# Redesigning a minibinder against a Bacillota DUF4065 domain-containing protein

Target, a DUF4065 domain-containing protein from Bacillota: MNEIVEGVTYKEYLLTLIRIITFLDCLGENHKKNTTMERIVCYDFFLKYPEFLDSKKSEDFDTKFSYFHWKPNYKLYDSVLADAQARCLIKLKPESSNYISTELGTEFISGMSNSYIENLTESSKYIEKNICKLSNKAINEKISVLLTTSRGVEL

Starting minibinder: MSERTRRLVSKIAEAIEMAEEDDDEGIDELEEIYELLENGNAEEAMKKLFELIKKIKSNNKKGRPILELLFAILYEMELDDFLERRRQ

Modelled complex:
Amino acid sequence: MNEIVEGVTYKEYLLTLIRIITFLDCLGENHKKNTTMERIVCYDFFLKYPEFLDSKKSEDFDTKFSYFHWKPNYKLYDSVLADAQARCLIKLKPESSNYISTELGTEFISGMSNSYIENLTESSKYIEKNICKLSNKAINEKISVLLTTSRGVEL
Amino acid sequence: MSERTRRLVSKIAEAIEMAEEDDDEGIDELEEIYELLENGNAEEAMKKLFELIKKIKSNNKKGRPILELLFAILYEMELDDFLERRRQ
């Protein structure tokens, strides 16, 4: 399970799985947002690098260097989404290709109590309010600008 | 010992090696968690891991890589525990 994606560590797989389940839980099972795999990959950029949400700072300096060449591992997301769906924690709506949470996924996240989940929930609410409404083009432009500005402008 | 338990024990052993290499605190607690898992006391192991993570996190001087591994182990334990309870 955790070792089926080549080049992805145990911790990277598990943390990505938890981020996505938590994010979809925050949207709710009846959300009307665009949550195709392609969109989830973009939302996860902001979940991984919350400093770009203009809300709270990242506590981990190691993440700053990883975004200079942001290039999502689509195999990772494909595996994580399949895994979460196989466990009935999320569900694919075939007519829209959107992923939604399930009652089981909500129950799972609600039973977890730690600051990492709290931070993910805060970031997810910001993404729901401010990022989900953007077009695919606008989200990709926003990420591109953020990467360029962060790399070249910081004094 | 189940496949799930063997995997978790292996990951705790990785955390112990990481703590020894970085001279981090918490080795004794990790060894206790290791024993609890081996003895089938997964619920107590999970509680102790949660408390260890809280203790390490309060100390800014410790390395972040071990925290990520410990969180991943905790989440796998919580996921496994949740799914097991649902099968009953």

Nothing here is measured: all structures and binding effects are computational predictions.

## p.Lys11Asp

Introduced into this binder, p.Lys11Asp is a large predicted setback. The binder's Lys11, in helix 1, rests against target Tyr10; with aspartate, no reliable complex emerges. A short, negatively charged side chain may sit poorly beside that aromatic ring.

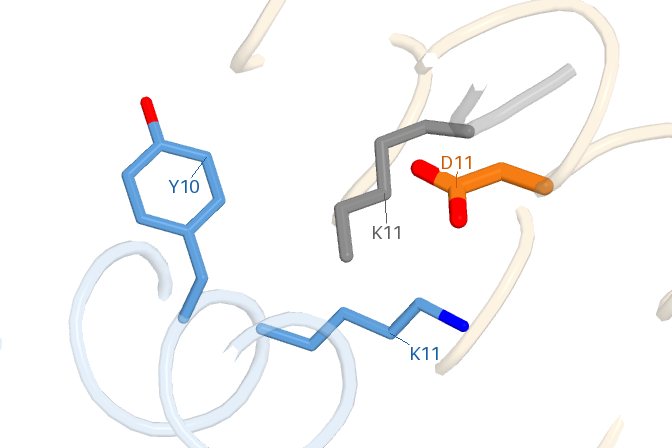
Binder p.Lys11Asp near target Tyr10 and Lys11, with the old side chain gray, the new one orange and target residues blue. Dashes in these pictures mark polar contacts in a single prediction; some don't hold up in repeat predictions, and the text doesn't count them.

## p.Leu79Ile

The p.Leu79Ile variant loses predicted affinity. Both side chains contact target Arg87 and Phe108 from helix 4. Elsewhere, binder Asp80 gains a salt bridge to target Arg87, while binder Glu78 loses touch with target Met112. Isoleucine branches closer to the backbone, which may disturb the local fit.

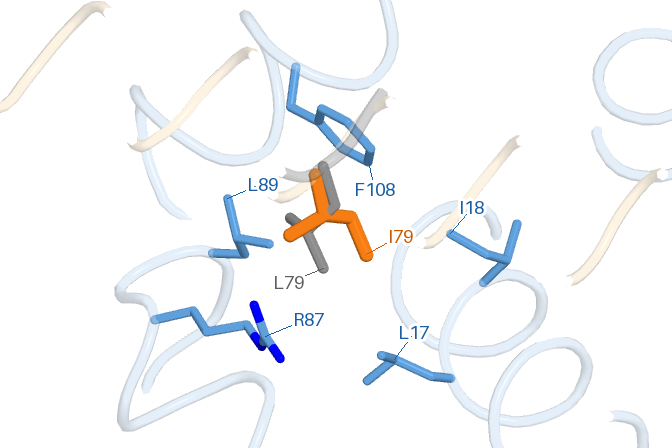
Binder p.Leu79Ile with target Arg87 and Phe108.

## p.Ile73Lys

The replacement p.Ile73Lys may leave the binder far less potent, as modelled. Ile73, in helix 4, lies against target Tyr10, whereas lysine only grazes target Tyr10 and Leu14. The binder shifts, and its Lys11 and Leu69 also leave Tyr10, suggesting that this ring needs a hydrophobic partner here.

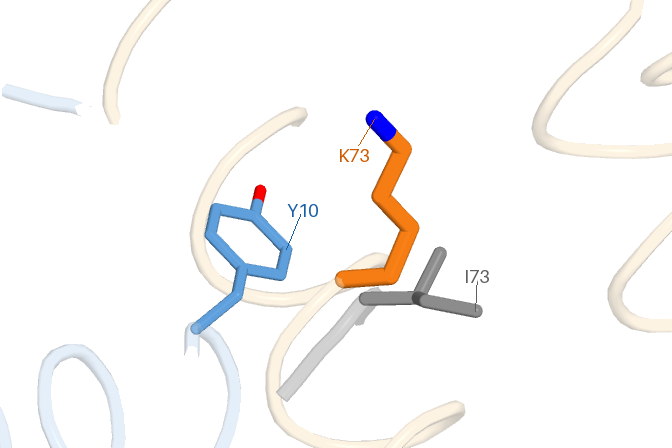
Binder p.Ile73Lys beside target Tyr10.

## p.Leu79Ile and p.Leu83Phe

Together, p.Leu79Ile and p.Leu83Phe improve predicted binding. Ile79 keeps target Phe108 but gives up Arg87. Further along helix 4, Leu83 touches only target Arg87, while phenylalanine also reaches Leu89 and Leu104. Since p.Leu79Ile alone is unfavorable, the credit probably belongs to the broader aromatic surface of Phe83. Both replacements carry forward as the current lead.

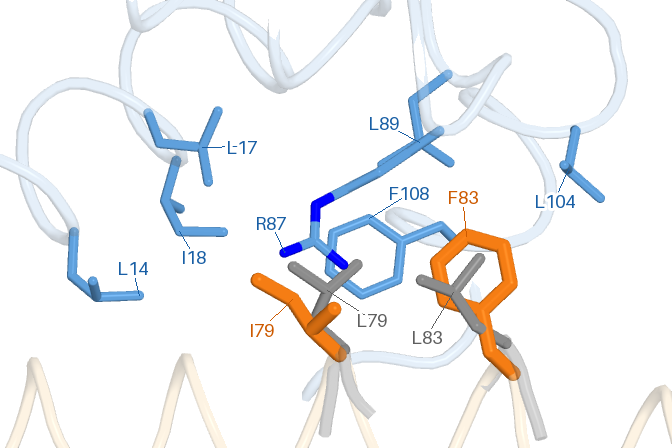
Binder p.Leu79Ile and p.Leu83Phe among target Arg87, Leu89, Leu104 and Phe108.

## p.Glu78Lys and p.Phe82Tyr

The variant with p.Glu78Lys and p.Phe82Tyr loses much of its computed affinity. In the current lead, Glu78 touches target Met112 and hydrogen-bonds to Tyr116, while Phe82 nestles against target Leu104, Glu107 and Phe108. The variant docks differently, with Lys78 on target Tyr10 and Leu14, and Tyr82 on target Lys11. The charge reversal, the added hydroxyl or both could be responsible.

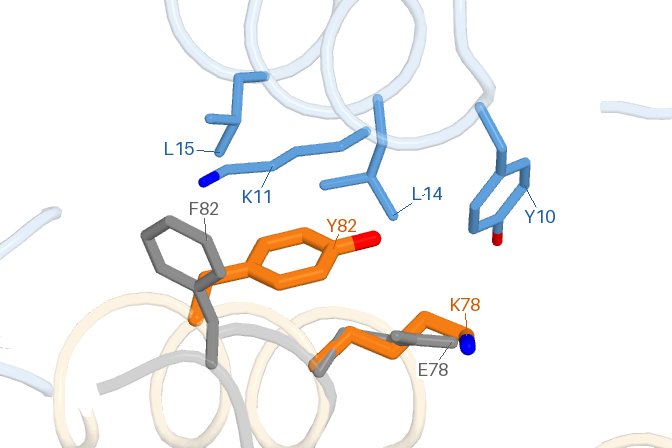
Binder p.Glu78Lys and p.Phe82Tyr near target Tyr10, Lys11 and Leu14, with the old binder superimposed on the new pose.

## p.Ala72Ser

Relative to the current lead, p.Ala72Ser is expected to make the binder much less potent. Ala72 tucks its methyl group against target Tyr10, Lys11 and Leu14, and the serine variant finds no dependable binding position. This snug, largely nonpolar spot probably offers a hydroxyl little compensation for shedding water.

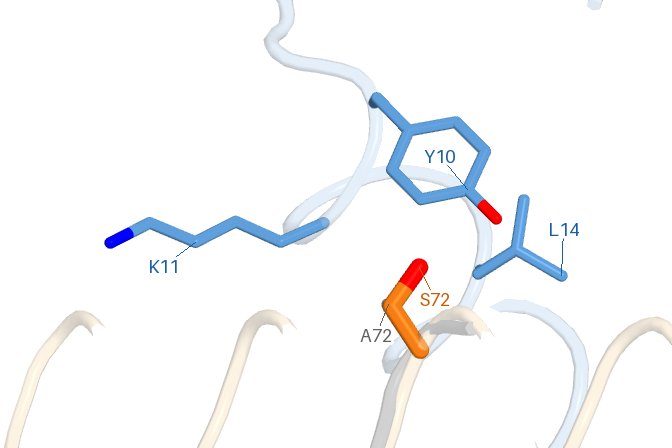
Binder p.Ala72Ser by target Tyr10, Lys11 and Leu14, overlaid on the earlier pose.

## p.Glu68Tyr

In this binder, p.Glu68Tyr is a predicted setback. Glu68, in helix 4, forms a salt bridge with target Lys11 and touches Leu15. Tyrosine still meets target Lys11 and reaches Phe61 and Asp62, but these contacts apparently do not make up for the lost charge pair.

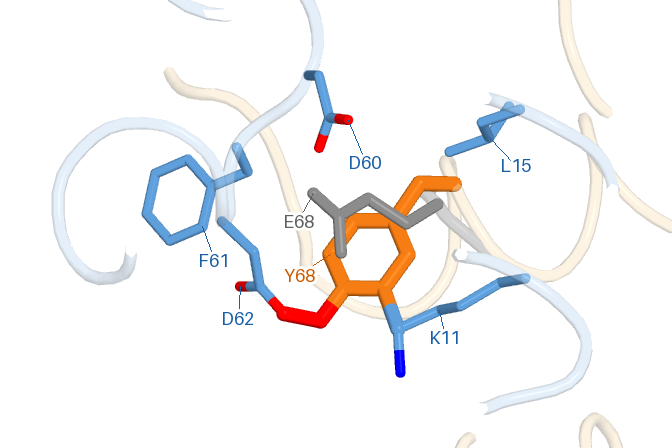
Binder p.Glu68Tyr with target Lys11, Leu15, Phe61 and Asp62.

## p.Lys62Arg and p.Arg86Glu

The variant combining p.Lys62Arg and p.Arg86Glu drops sharply in predicted affinity, with no convincing complex. Binder Lys62 sits in a loop without lasting target contact. Arg86, in helix 4, leans on target Leu104 and forms a salt bridge with Glu107. Turning that attraction into repulsion is the likelier cause, though neither replacement is tested alone.

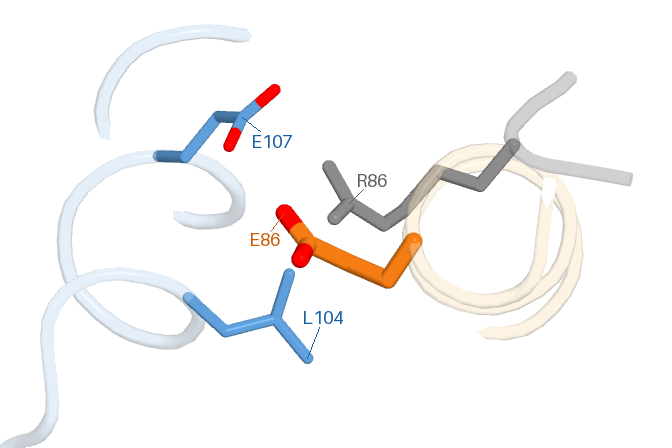
Binder p.Arg86Glu near target Leu104 and Glu107, overlaid on the earlier pose.

## p.Leu69Glu

The models suggest that p.Leu69Glu makes the binder far less potent. Leu69, in helix 4, covers part of target Tyr10, and with glutamate the docking becomes uncertain. As at binder position 73, a charge seems a poor substitute for hydrocarbon against this ring.

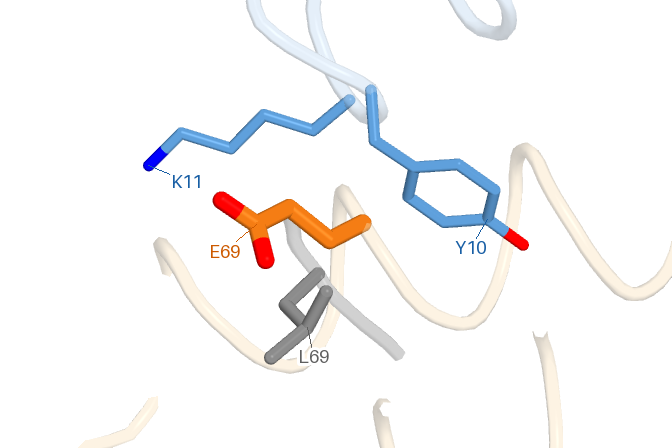
Binder p.Leu69Glu beside target Tyr10 and Lys11, overlaid on the earlier pose.

## p.Arg86Trp

Introduced into the current lead, p.Arg86Trp is a major setback for computed binding, leaving no reliable pose. Tryptophan could in principle cover target Leu104 as arginine does, but it cannot form the salt bridge to target Glu107. Both replacements tried here remove the positive charge, which suggests that it matters.

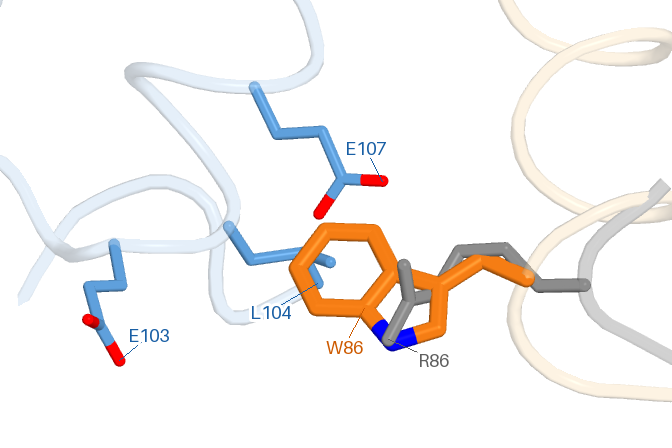
Binder p.Arg86Trp near target Leu104 and Glu107, overlaid on the earlier pose.

## p.Ala72Asp and p.Leu74Phe

The variant with p.Ala72Asp and p.Leu74Phe suffers a large loss of predicted affinity and has no trustworthy docking. Aspartate brings a charge into the small space by target Tyr10, Lys11 and Leu14, while phenylalanine enlarges a side chain resting on target Tyr116. The serine result makes position 72 a suspect, but the effect of Phe74 remains unknown.

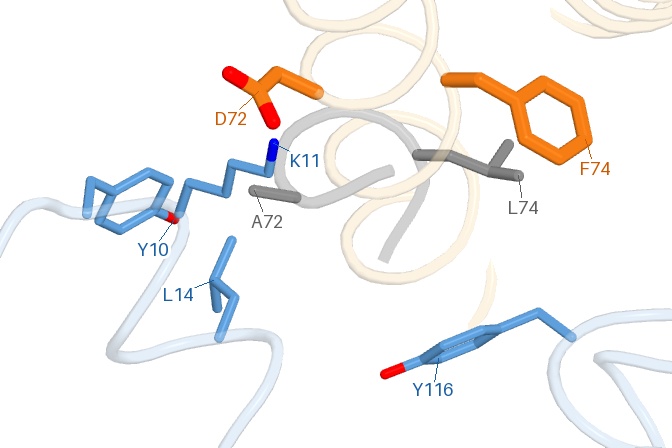
Binder p.Ala72Asp and p.Leu74Phe with target Tyr10, Lys11, Leu14 and Tyr116.

## p.Asp80Asn

The replacement p.Asp80Asn may render the binder more potent, according to the prediction. Neither side chain at this helix 4 position holds a steady contact with the target. The change removes a negative charge, but the contacts do not explain the gain. Asn80 joins the current lead.

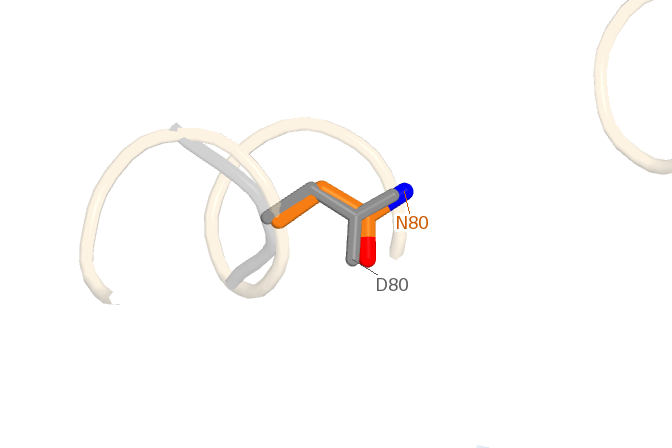
Binder p.Asp80Asn, with no target residue close enough to draw.

## p.Pro65Glu

For this binder, p.Pro65Glu is a severe predicted setback, with no well-defined complex. Pro65 only brushes target Lys11, so lost contact explains little. Proline's rigid ring may instead help shape the start of helix 4.

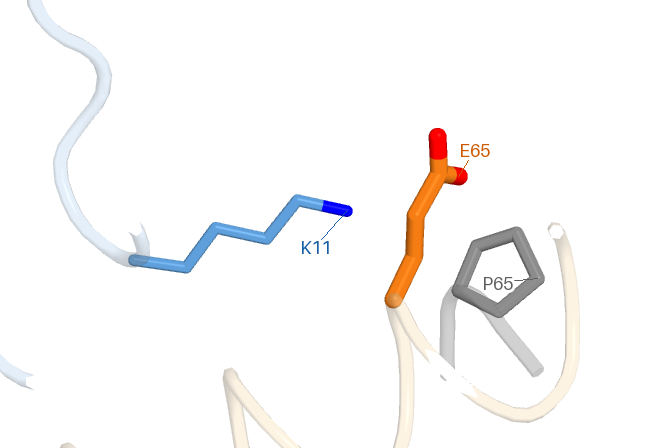
Binder p.Pro65Glu near target Lys11, overlaid on the earlier pose.

## p.Ile79Met

The p.Ile79Met variant loses a great deal of modelled affinity. Ile79 sits against target Phe108, but the binder shifts and methionine lands on target Leu15 and Tyr116. Hydrophobicity alone is apparently not enough: the site may need a compact, branched shape like leucine or isoleucine.

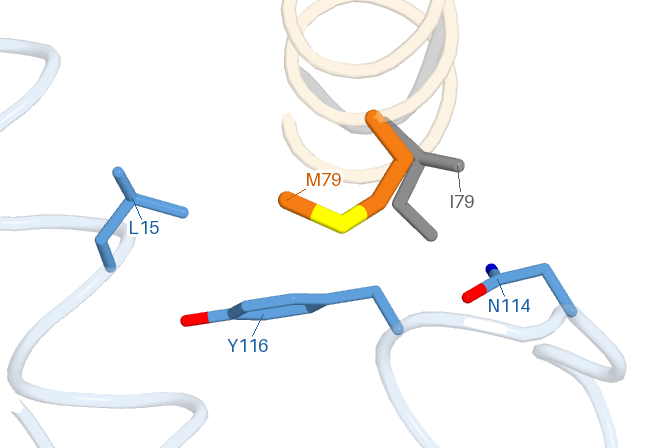
Binder p.Ile79Met near target Leu15 and Tyr116, with the old binder superimposed on the new pose.

## p.Tyr75Phe

Compared with the current lead, p.Tyr75Phe is expected to make the binder more potent. Tyr75, in helix 4, contacts target Leu15, Ile18 and Met112; phenylalanine keeps these and adds Tyr116 and Ile117. Binder Phe71 also gains target Asn114, and binder Ala72 gains target Leu15. Without its hydroxyl, the ring probably settles better into this hydrophobic pocket. Phe75 carries forward.

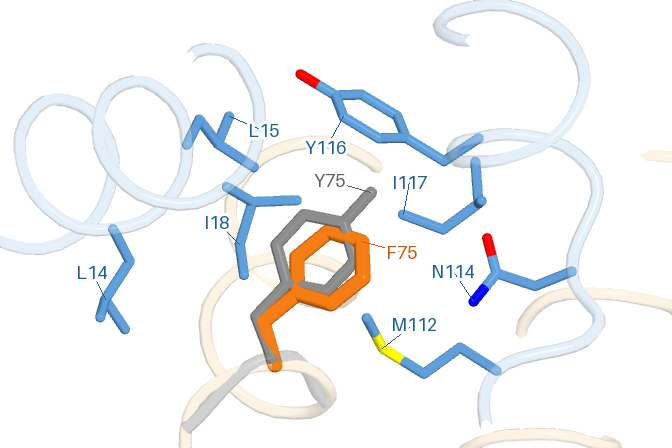
Binder p.Tyr75Phe among target Leu15, Ile18, Met112, Tyr116 and Ile117.

## p.Phe75Tyr and p.Phe82Lys

Introduced together, p.Phe75Tyr and p.Phe82Lys are a large setback for predicted binding, and no credible pose remains. Tyrosine restores the hydroxyl in the pocket around target Ile18, while lysine replaces the ring against target Leu104, Glu107 and Phe108. The previous lead docks with Tyr75 and differs from this variant only at position 82, so losing that ring likely does most of the damage.

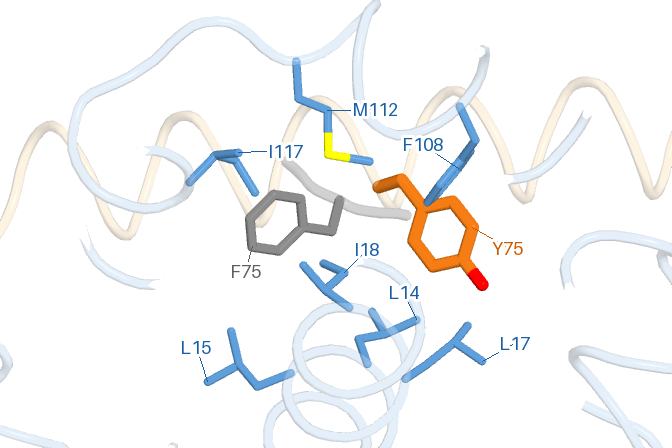
Binder p.Phe75Tyr with target Leu15, Ile18, Met112 and Ile117.

## p.Lys11Pro

The p.Lys11Pro variant roughly keeps its predicted affinity, and the current lead stays unchanged. Proline touches target Tyr10 just as the binder's lysine does. A positive charge therefore seems dispensable here, and the trouble with aspartate may lie in its negative charge.

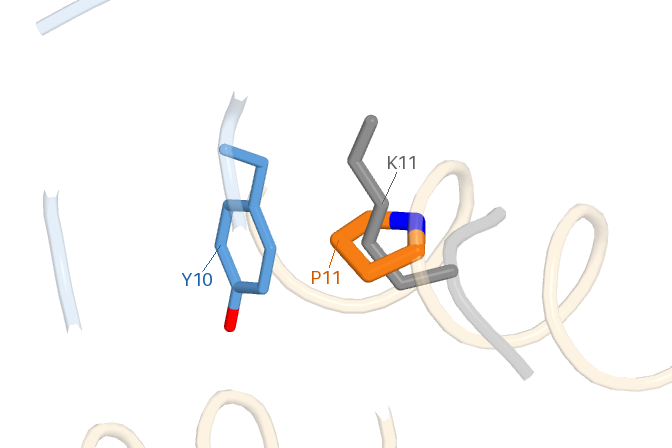
Binder p.Lys11Pro beside target Tyr10.

## p.Ile79Asn

The replacement p.Ile79Asn may render the binder far less potent in the models, which give it no reliable placement. Asparagine is close to isoleucine in size, but offers a polar amide where hydrocarbon meets target Phe108. This fits a site that needs both nonpolar character and a particular shape.

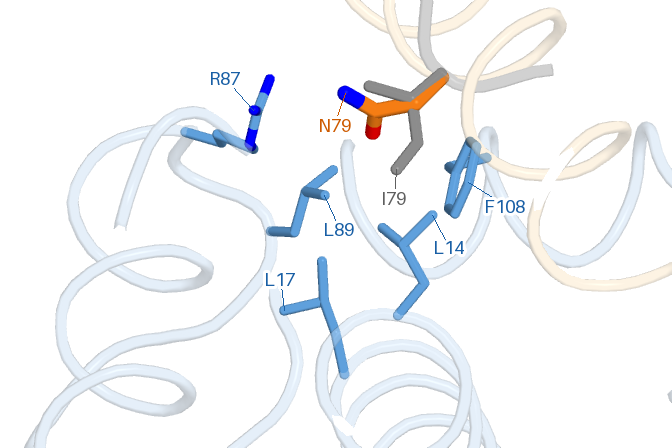
Binder p.Ile79Asn near target Arg87, Leu89 and Phe108, overlaid on the earlier pose.

## The final design

The best design carries p.Tyr75Phe, p.Leu79Ile, p.Asp80Asn and p.Leu83Phe. It is predicted to bind far better than the starting minibinder, with a confidently modelled interface.

Final sequence: MSERTRRLVSKIAEAIEMAEEDDDEGIDELEEIYELLENGNAEEAMKKLFELIKKIKSNNKKGRPILELLFAILFEMEINDFFERRRQ

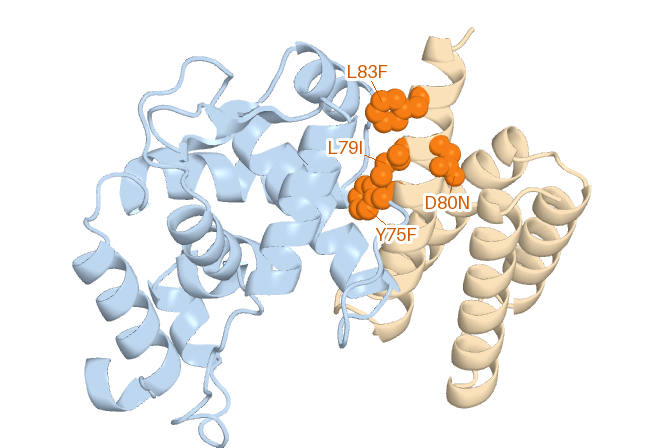
The final complex, with the target pale blue, the binder pale orange and side chains that differ from the start as orange spheres.

## What this target wants from a binder

The predictions favor a binder whose helix 4 lays a nonpolar stripe along the target. Binder Leu69 and Ile73 cover target Tyr10, beside a small, nonpolar Ala72. Phenylalanine suits position 75, in the pocket of target Leu15, Ile18, Met112, Tyr116 and Ile117. It also suits position 82, against target Leu104 and Phe108, and position 83, against target Arg87 and Leu89. Position 79 favors a branched hydrophobic side chain facing target Phe108, with leucine ahead of isoleucine in the only direct comparison.

Salt bridges flank this stripe, and the models favor keeping them: binder Glu68 with target Lys11, and binder Arg86 with target Glu107. They also prefer Pro65 and Asn80 in the binder, for reasons the contacts leave open.

The changes to avoid, by these predictions, are charges at binder positions 69, 73 and 82, polar groups at 72 and 79, methionine at 79, aspartate at 11, and trading either salt bridge for a bulky aromatic ring.